Predicted effects of sequence edits in a minibinder against a bacterial rRNA methyltransferase

The target is ribosomal RNA large subunit methyltransferase H from Candidatus Peregrinibacteria, possibly a single domain of it.

Target sequence: MHRITLLCVGPIKTKWIAEGCAHFLERLGHAVRMEVIEVPASKQTDPAKQREEESQRILAALEKREGDVWVLDESGKAQTSPAFASSLGALRDTGRTIIFVLGGAYGLTDPIRKRAHRVLKLSDMTFPHELCRLIFLEQLYRVTEINKGSGYHHA

Starting binder sequence: SLEEQLKKLLEAAEKGDPNIVVIALAFIASNPGFSKEEEKTVKEILRVIVKRFKDSESYKFMKKIFKKHPENPPKVLKMLEKVEKELS

Co-folded model of the target and the binder:
Amino acid sequence: MHRITLLCVGPIKTKWIAEGCAHFLERLGHAVRMEVIEVPASKQTDPAKQREEESQRILAALEKREGDVWVLDESGKAQTSPAFASSLGALRDTGRTIIFVLGGAYGLTDPIRKRAHRVLKLSDMTFPHELCRLIFLEQLYRVTEINKGSGYHHA
Amino acid sequence: SLEEQLKKLLEAAEKGDPNIVVIALAFIASNPGFSKEEEKTVKEILRVIVKRFKDSESYKFMKKIFKKHPENPPKVLKMLEKVEKELS
Repeated sequence: MHRITLLCVGPIKTKWIAEGCAHFLERLGHAVRMEVIEVPASKQTDPAKQREEESQRILAALEKREGDVWVLDESGKAQTSPAFASSLGALRDTGRTIIFVLGGAYGLTDPIRKRAHRVLKLSDMTFPHELCRLIFLEQLYRVTEINKGSGYHHA
Repeated sequence: SLEEQLKKLLEAAEKGDPNIVVIALAFIASNPGFSKEEEKTVKEILRVIVKRFKDSESYKFMKKIFKKHPENPPKVLKMLEKVEKELS
């Protein structure tokens, strides 16, 4: 099975969001080998310092891993679910691990985007960071179902 | 602005892309409150989603999650049930 890592910030505290994330992670586990790595959230009160500290923790985690780094960021390119499915399938065929990166509440610093093989946008919407994880996991599940030829995307 | 985001959600829902269901319901559920004008747009979004996607796996899943978490629950469940009755 294709190996996929999600590198993100902190645990989900909101219960309905956490259950939603767990649901899609379970469903994903039938098609891909998922790993979720949560770096600690920063305790800094200043947004820029919090973003910097969390980004440094993400960079340290990336240095320990090999794979194609796909950063989820508002500056990235939007893709349709079929286009995303095609990109994922092509990389699966190479055998490379994909490492998806999600920032915390204040996003990511430029060095992470510069390390990325791709920068993708989840949506034109702005979401709280916990919601970004739920939406990403559902979108990834939708993409894996497209690649399996199931009806999830069309239902 | 919130109004701009809600209008983008409505446009996306009207296009009929099924990936909008979880995005829209989660966004609406996460928002602490809406003005009177924003509620009109939210209701319109929910009408489109219910009309097109009430039988979808993603819609059924989101309702199940909302039902399981009545503590400070997404007001959206009550709004969805009302819209479902109006469209039935």

The structures and the effects reported here were all computed, not measured; they are likely, but remain unverified.

1. The first design combined Q5R, N19D and A26D. In the starting binder, Q5 on helix 1 touched the target's M125 and hydrogen-bonded to the backbone of its T126. On helix 2, N19 lay against the target's R142, and A26 sat on its W16 and L131. Predicted binding was much reduced, and the starting binder remained the current lead. R5 kept M125 but lost the hydrogen bond to T126. D19 formed a salt bridge with R142 and a hydrogen bond to S81, so its own contacts looked favorable. D26 touched W16, L131 and L134, and a likely reason for the loss is that this put a charged acid against a largely hydrophobic patch, although the three edits were not separated.

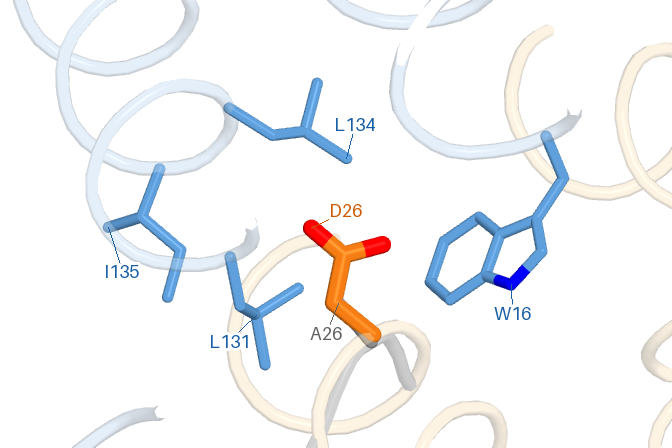
Close-up of A26D, with the old side chain in gray, the new one in orange and the target's W16, L131, L134 and I135 in blue. Dashes in these pictures mark polar contacts in a single prediction; the description keeps to bonds found in a majority of the models.

2. The next design carried D17S and I65A. D17, in a loop, made only marginal contact with the target's H153, whereas I65 on helix 4 rested on the target's W16 and E19. The computed binding went down sharply, and neither edit was kept. S17 was as marginal as D17 had been, while A65 retained only a trace of contact with W16. The shorter side chain probably gave up hydrophobic contact there. Binder P18 also shifted, exchanging R142 and H153 for H154 and A155, so the damage was not confined to one position.

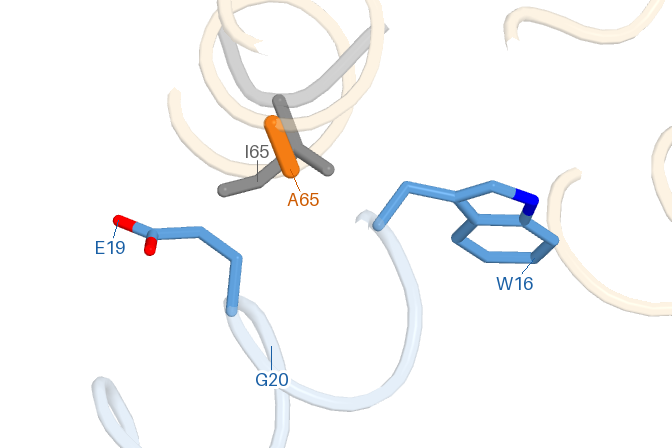
Close-up of I65A beside the target's W16, E19 and G20.

3. V22L and I23M changed two neighboring residues on helix 2. V22 touched only the target's E138, and I23 packed against its F127 and I135. Predicted binding improved, and both edits were carried forward in a new current lead. L22 reached F24, L134 and I135 while keeping E138, and M23 added S123 to the two contacts it inherited. Longer hydrophobic side chains probably covered more of this nonpolar surface. The two edits were made together, so their shares of the gain are unknown.

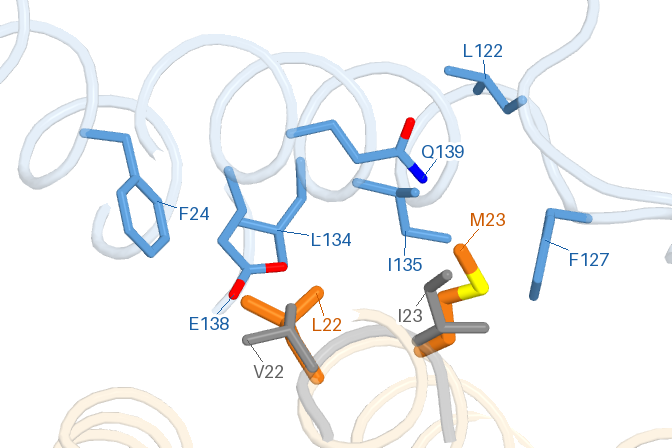
Close-up of V22L and I23M near the target's F24, F127, L134, I135 and E138.

4. L22E, A29Q and F53L were then made on the current lead. L22 was in contact with the target's F24, L134, I135 and E138; A29, also on helix 2, touched its W16; F53 on helix 3 had no steady contact with the target. The result was a large predicted loss, and the lead stood. E22 kept only E138, another acid, and Q29 still touched W16. Swapping a hydrophobic side chain for a negative one beside E138 is the likeliest cause, since like charges repel. The other two edits cannot be cleared, because none was tried alone.

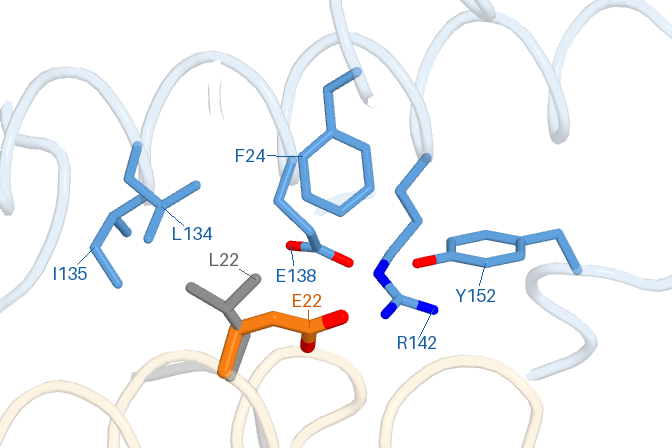
Close-up of L22E with the target's F24, L134, I135 and E138 among the residues drawn.

5. S56A, E57W and F61I altered the start of helix 4 and the loop before it. S56 touched the target's A155, E57 lay on its Y152, and F61 packed on its G20, H23 and F24. Predicted binding was essentially unchanged, and the edits were not adopted. A56 nearly lost A155, but W57 stayed on Y152 and gained a backbone-to-backbone hydrogen bond with A155. I61 held H23 and F24 without G20. Gains and losses may have offset one another, with the aromatic W57 still suited to lying against Y152.

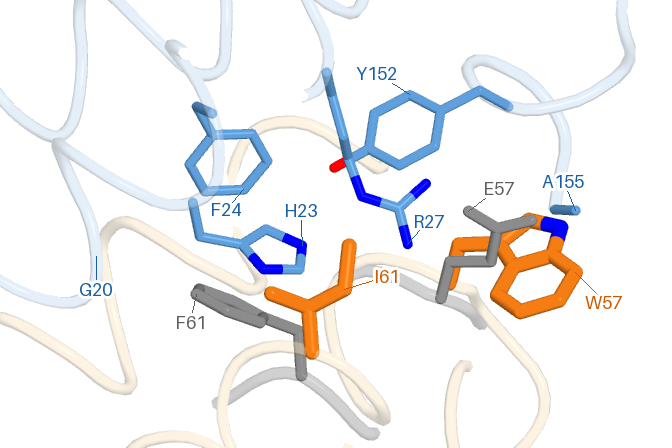
Close-up of E57W and F61I near the target's H23, F24, Y152 and A155.

6. S58H and F61L were both on helix 4. S58 only grazed the target's E138 and Y152, while F61 packed on its G20, H23 and F24. This pair brought a predicted loss, and the current lead was retained. H58 made hydrogen bonds to E138, R142 and Y152, yet these did not rescue the design. L61 dropped G20, and binder E57 lost its contact with Y152. The smaller, non-aromatic side chain at 61 may have contributed, but the contacts do not settle which edit was responsible.

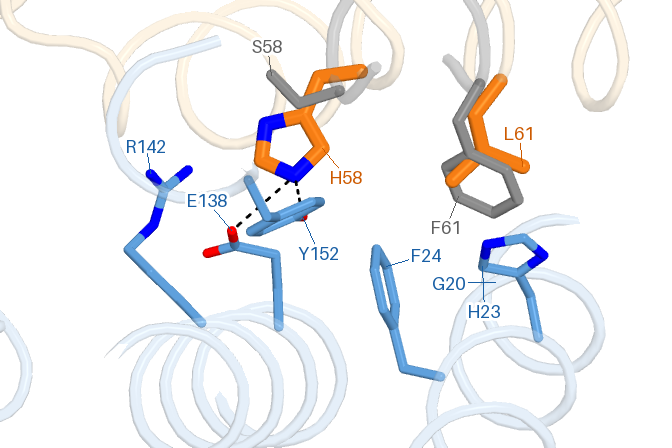
Close-up of S58H and F61L near the target's H23, F24, E138, R142 and Y152.

7. N19S was paired with F61I. N19 hydrogen-bonded to the target's S81 and R142 and packed on its Q139; F61 again covered G20, H23 and F24. The computed binding did not move appreciably, and the lead was unchanged. S19 kept only packing against R142, as expected of a shorter side chain. I61 touched H23, F24 and R27. Contacts elsewhere were reshuffled, with binder I65 reaching G20 and P74 reaching W16 while H69 lost its hydrogen bond to E19, which may be why the total stayed level.

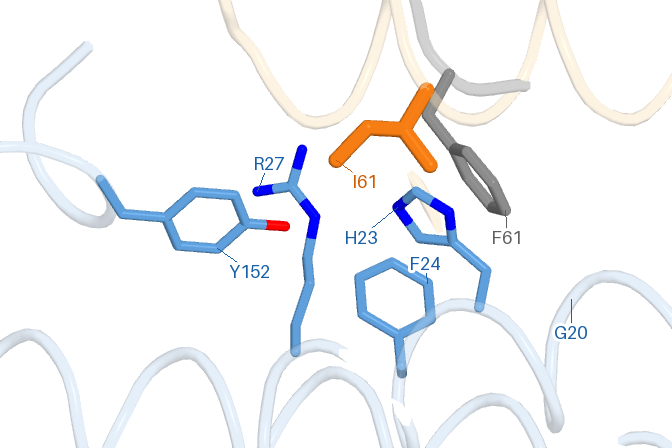
Close-up of F61I beside the target's G20, H23, F24, R27 and Y152.

8. L9K and S30T followed. L9 on helix 1 packed on the target's M125, and S30 on helix 2 sat at the fringe of its W16 and L131. Predicted binding was reduced, and neither edit was kept. K9 touched M125 and F127, and T30 made fuller contact with W16 and L131, so the edited residues did not lose contact. A plausible reason is that a positive charge suits the nonpolar M125 and F127 poorly. Binder Q5 and F27 also lost M125 in this design.

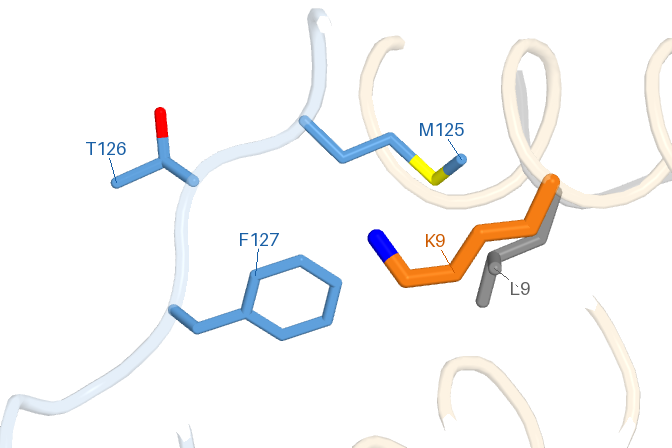
Close-up of L9K near the target's M125, T126 and F127.

9. K8F, F27Y and K68A were tested together. K8 on helix 1 packed on the target's M125, F27 on helix 2 touched its M125 and F127, and K68 on helix 4 formed a salt bridge with its E19. No predicted change of note resulted, and the current lead stayed in place. F8 touched D124 as well as M125, Y27 kept both of its partners, and A68 gave up the salt bridge. The added aromatic contact from F8 could have balanced the lost charge pair, though the design cannot show this directly.

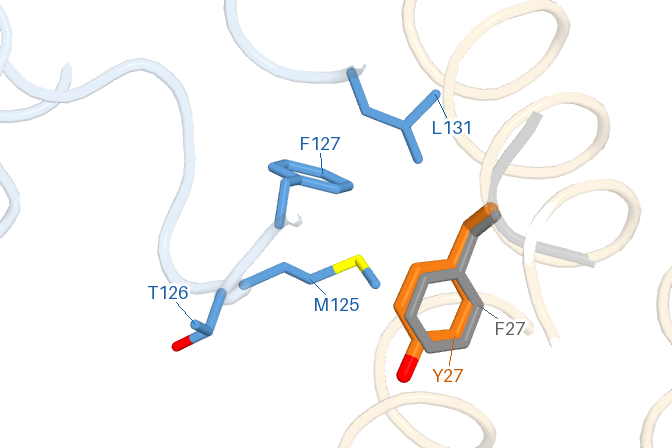
Close-up of F27Y near the target's M125, T126, F127 and L131.

10. Q5N, N19R and H69Y were spread across the interface. Q5 packed on the target's M125 and hydrogen-bonded to the backbone of T126; N19 bonded to S81 and R142 and packed on Q139; H69, in the loop after helix 4, touched K15 and W16 and hydrogen-bonded to E19. Predicted binding improved, and all three edits joined the current lead. N5 preserved both of its predecessor's interactions. R19 hydrogen-bonded to the backbone of Q79 and packed on Q139 and R142, while Y69 kept the bond to E19 and added packing there. The larger side chains at 19 and 69 probably helped by reaching more of the target, but the gain belongs to the set.

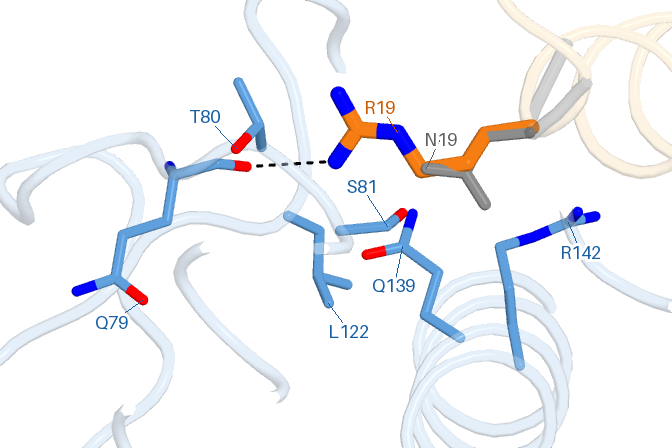
Close-up of N19R near the target's Q79, S81, Q139 and R142.

11. L9F, M23Q and I65L changed three hydrophobic positions. L9 packed on the target's M125, M23 on its M125, F127 and I135, and I65 on its W16 and E19. Predicted binding was unchanged, and the lead was kept. F9 added F127, Q23 exchanged M125 for a hydrogen bond to S123, and L65 held both of its partners. Similar size and polarity probably explain the tolerance of leucine at 65. At 23, the new hydrogen bond may have compensated for the less hydrophobic side chain.

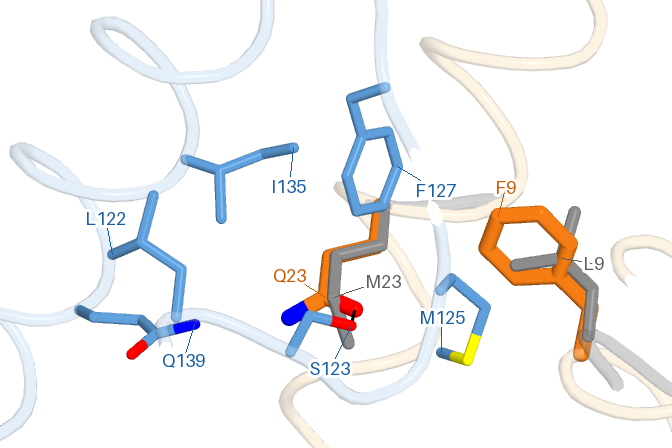
Close-up of L9F and M23Q near the target's S123, M125, F127 and I135.

12. K78R and M79L were on helix 5, where neither original residue had a steady contact with the target. The computed binding held level, and the edits were not carried forward. R78 and L79 made no steady contact either. Both were conservative changes away from the interface, which fits the absence of an effect.

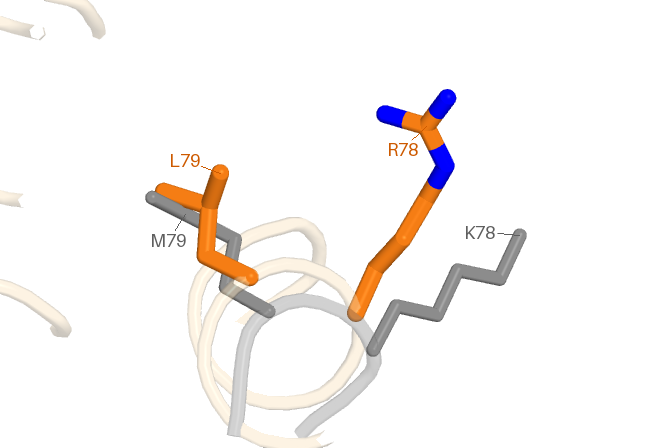
Close-up of K78R and M79L, with no target residue near enough to be drawn.

13. N5F, P18L and I65Y were introduced together. N5 packed on the target's M125 and hydrogen-bonded to the backbone of T126, P18 on helix 2 touched R142 and H153, and I65 packed on W16 and E19. A severe predicted loss followed, and the lead was unaffected. The model no longer placed the binder reliably on the target, so no new contacts can be read. F5 could not have kept a side-chain hydrogen bond to T126, but the collapse cannot be assigned to any one edit.

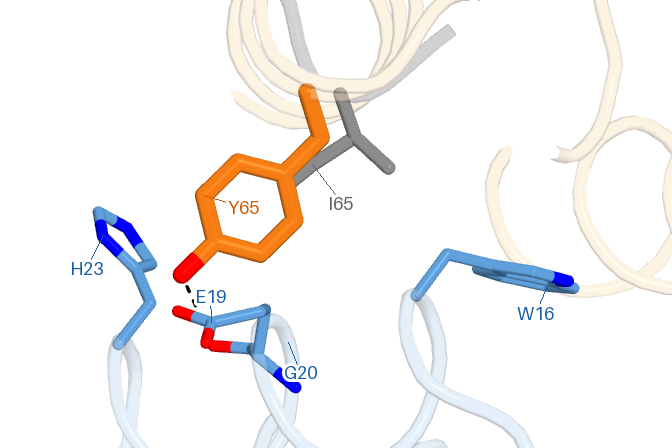
Close-up of I65Y with the target's W16, E19, G20 and H23.

14. I20L, A26L and E57R came next. I20 on helix 2 packed on the target's M125, A26 touched its W16, and E57 paired with its R27 and lay on Y152. Predicted binding fell a long way, and the current lead remained. L20 lost its steady contact, while L26 gained L131, L134 and I135. R57 stayed on Y152 but lost the salt bridge, and its positive charge would be expected to repel R27. Extra contact at 26 evidently did not make up for the combined losses, which included binder P18 leaving R142 and H153.

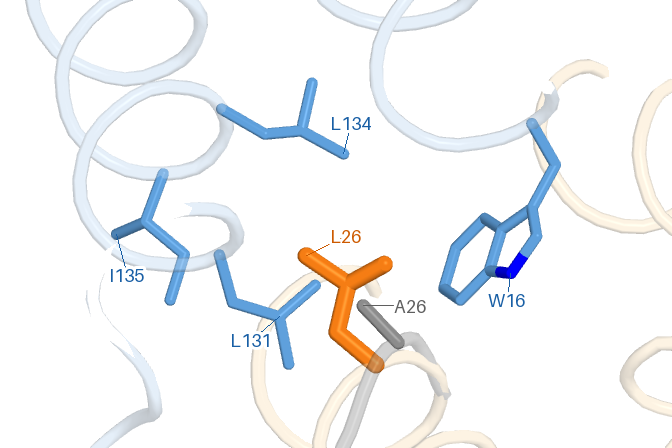
Close-up of A26L near the target's W16, L131, L134 and I135.

15. S58A was combined with K78R. S58 was in marginal contact with the target's E138 and Y152, and K78 had no steady contact. The prediction showed no meaningful difference, and the lead was retained. A58 grazed the same two residues, and R78 remained clear of the target. The serine hydroxyl therefore seems to matter little here.

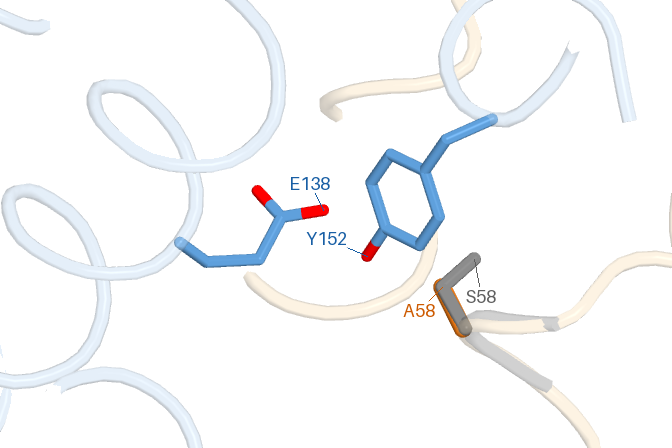
Close-up of S58A near the target's E138 and Y152.

16. A26L, F27V and F53L were then applied to the current lead. A26 packed on the target's W16, F27 on its F127, and F53 had no steady contact. This design suffered a large predicted loss and was not adopted. L26 again spread over W16, L131, L134 and I135, and V27 kept F127. Binder L22, however, lost F24 and L134, and P18 lost R142. The bulkier L26 may have displaced these neighbors, although F27V and F53L could also have contributed.

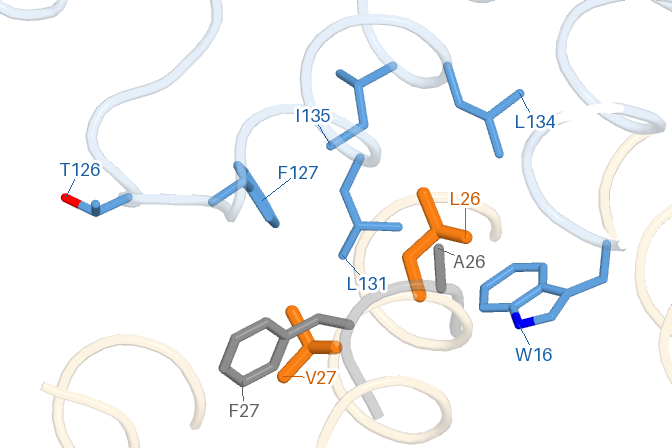
Close-up of A26L and F27V near the target's W16, F127, L131, L134 and I135.

The overall best was the design from the tenth trial, predicted to bind better than the starting binder. It carries Q5N, N19R, V22L, I23M and H69Y.

Final binder sequence: SLEENLKKLLEAAEKGDPRIVLMALAFIASNPGFSKEEEKTVKEILRVIVKRFKDSESYKFMKKIFKKYPENPPKVLKMLEKVEKELS

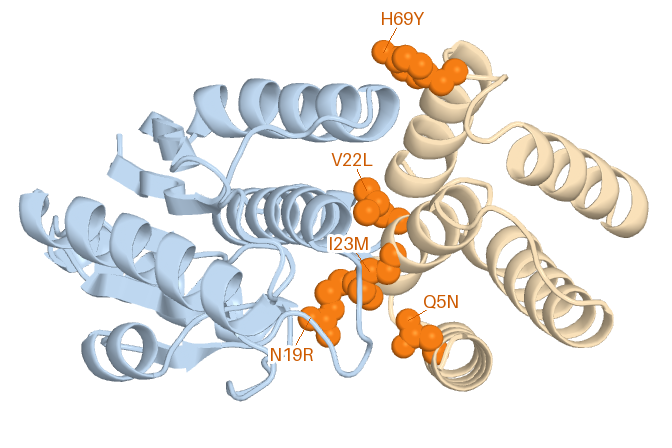
The whole final complex, with the target in pale blue, the binder in pale orange and the side chains that differ from the start as orange spheres.

The predictions favor a binder that covers this target's nonpolar surface closely and places polar groups only where they have partners. On helix 2, position 22 should carry a mid-sized hydrophobic residue such as leucine for the target's F24, L134 and I135; an acid there also faces E138. Position 23 suits methionine, though glutamine was tolerated in one combination. Position 26 is best left as alanine: aspartate and leucine both appeared only in designs with large predicted losses, even though leucine added contacts.

On helix 4, position 65 wants isoleucine or leucine against W16 and E19; the designs with alanine or tyrosine fared far worse. Phenylalanine is the safe choice at 61, where isoleucine was tolerated and leucine appeared in a weaker design. Glutamate at 57 can pair with R27. Tryptophan was accepted there, but arginine occurred in a poor combination.

Toward the edges, position 5 favors a small polar side chain that hydrogen-bonds to the backbone of T126, and position 9 a hydrophobic one near M125. Arginine at 19 and tyrosine at 69 were part of a predicted gain, reaching Q79, Q139 and R142 in the first case and K15, W16 and E19 in the second. What to avoid is unpaired charge on the hydrophobic patches, lost contact at 65 and added bulk at 26. Most edits were tested in groups, so these preferences are firmer for the combinations than for any single residue.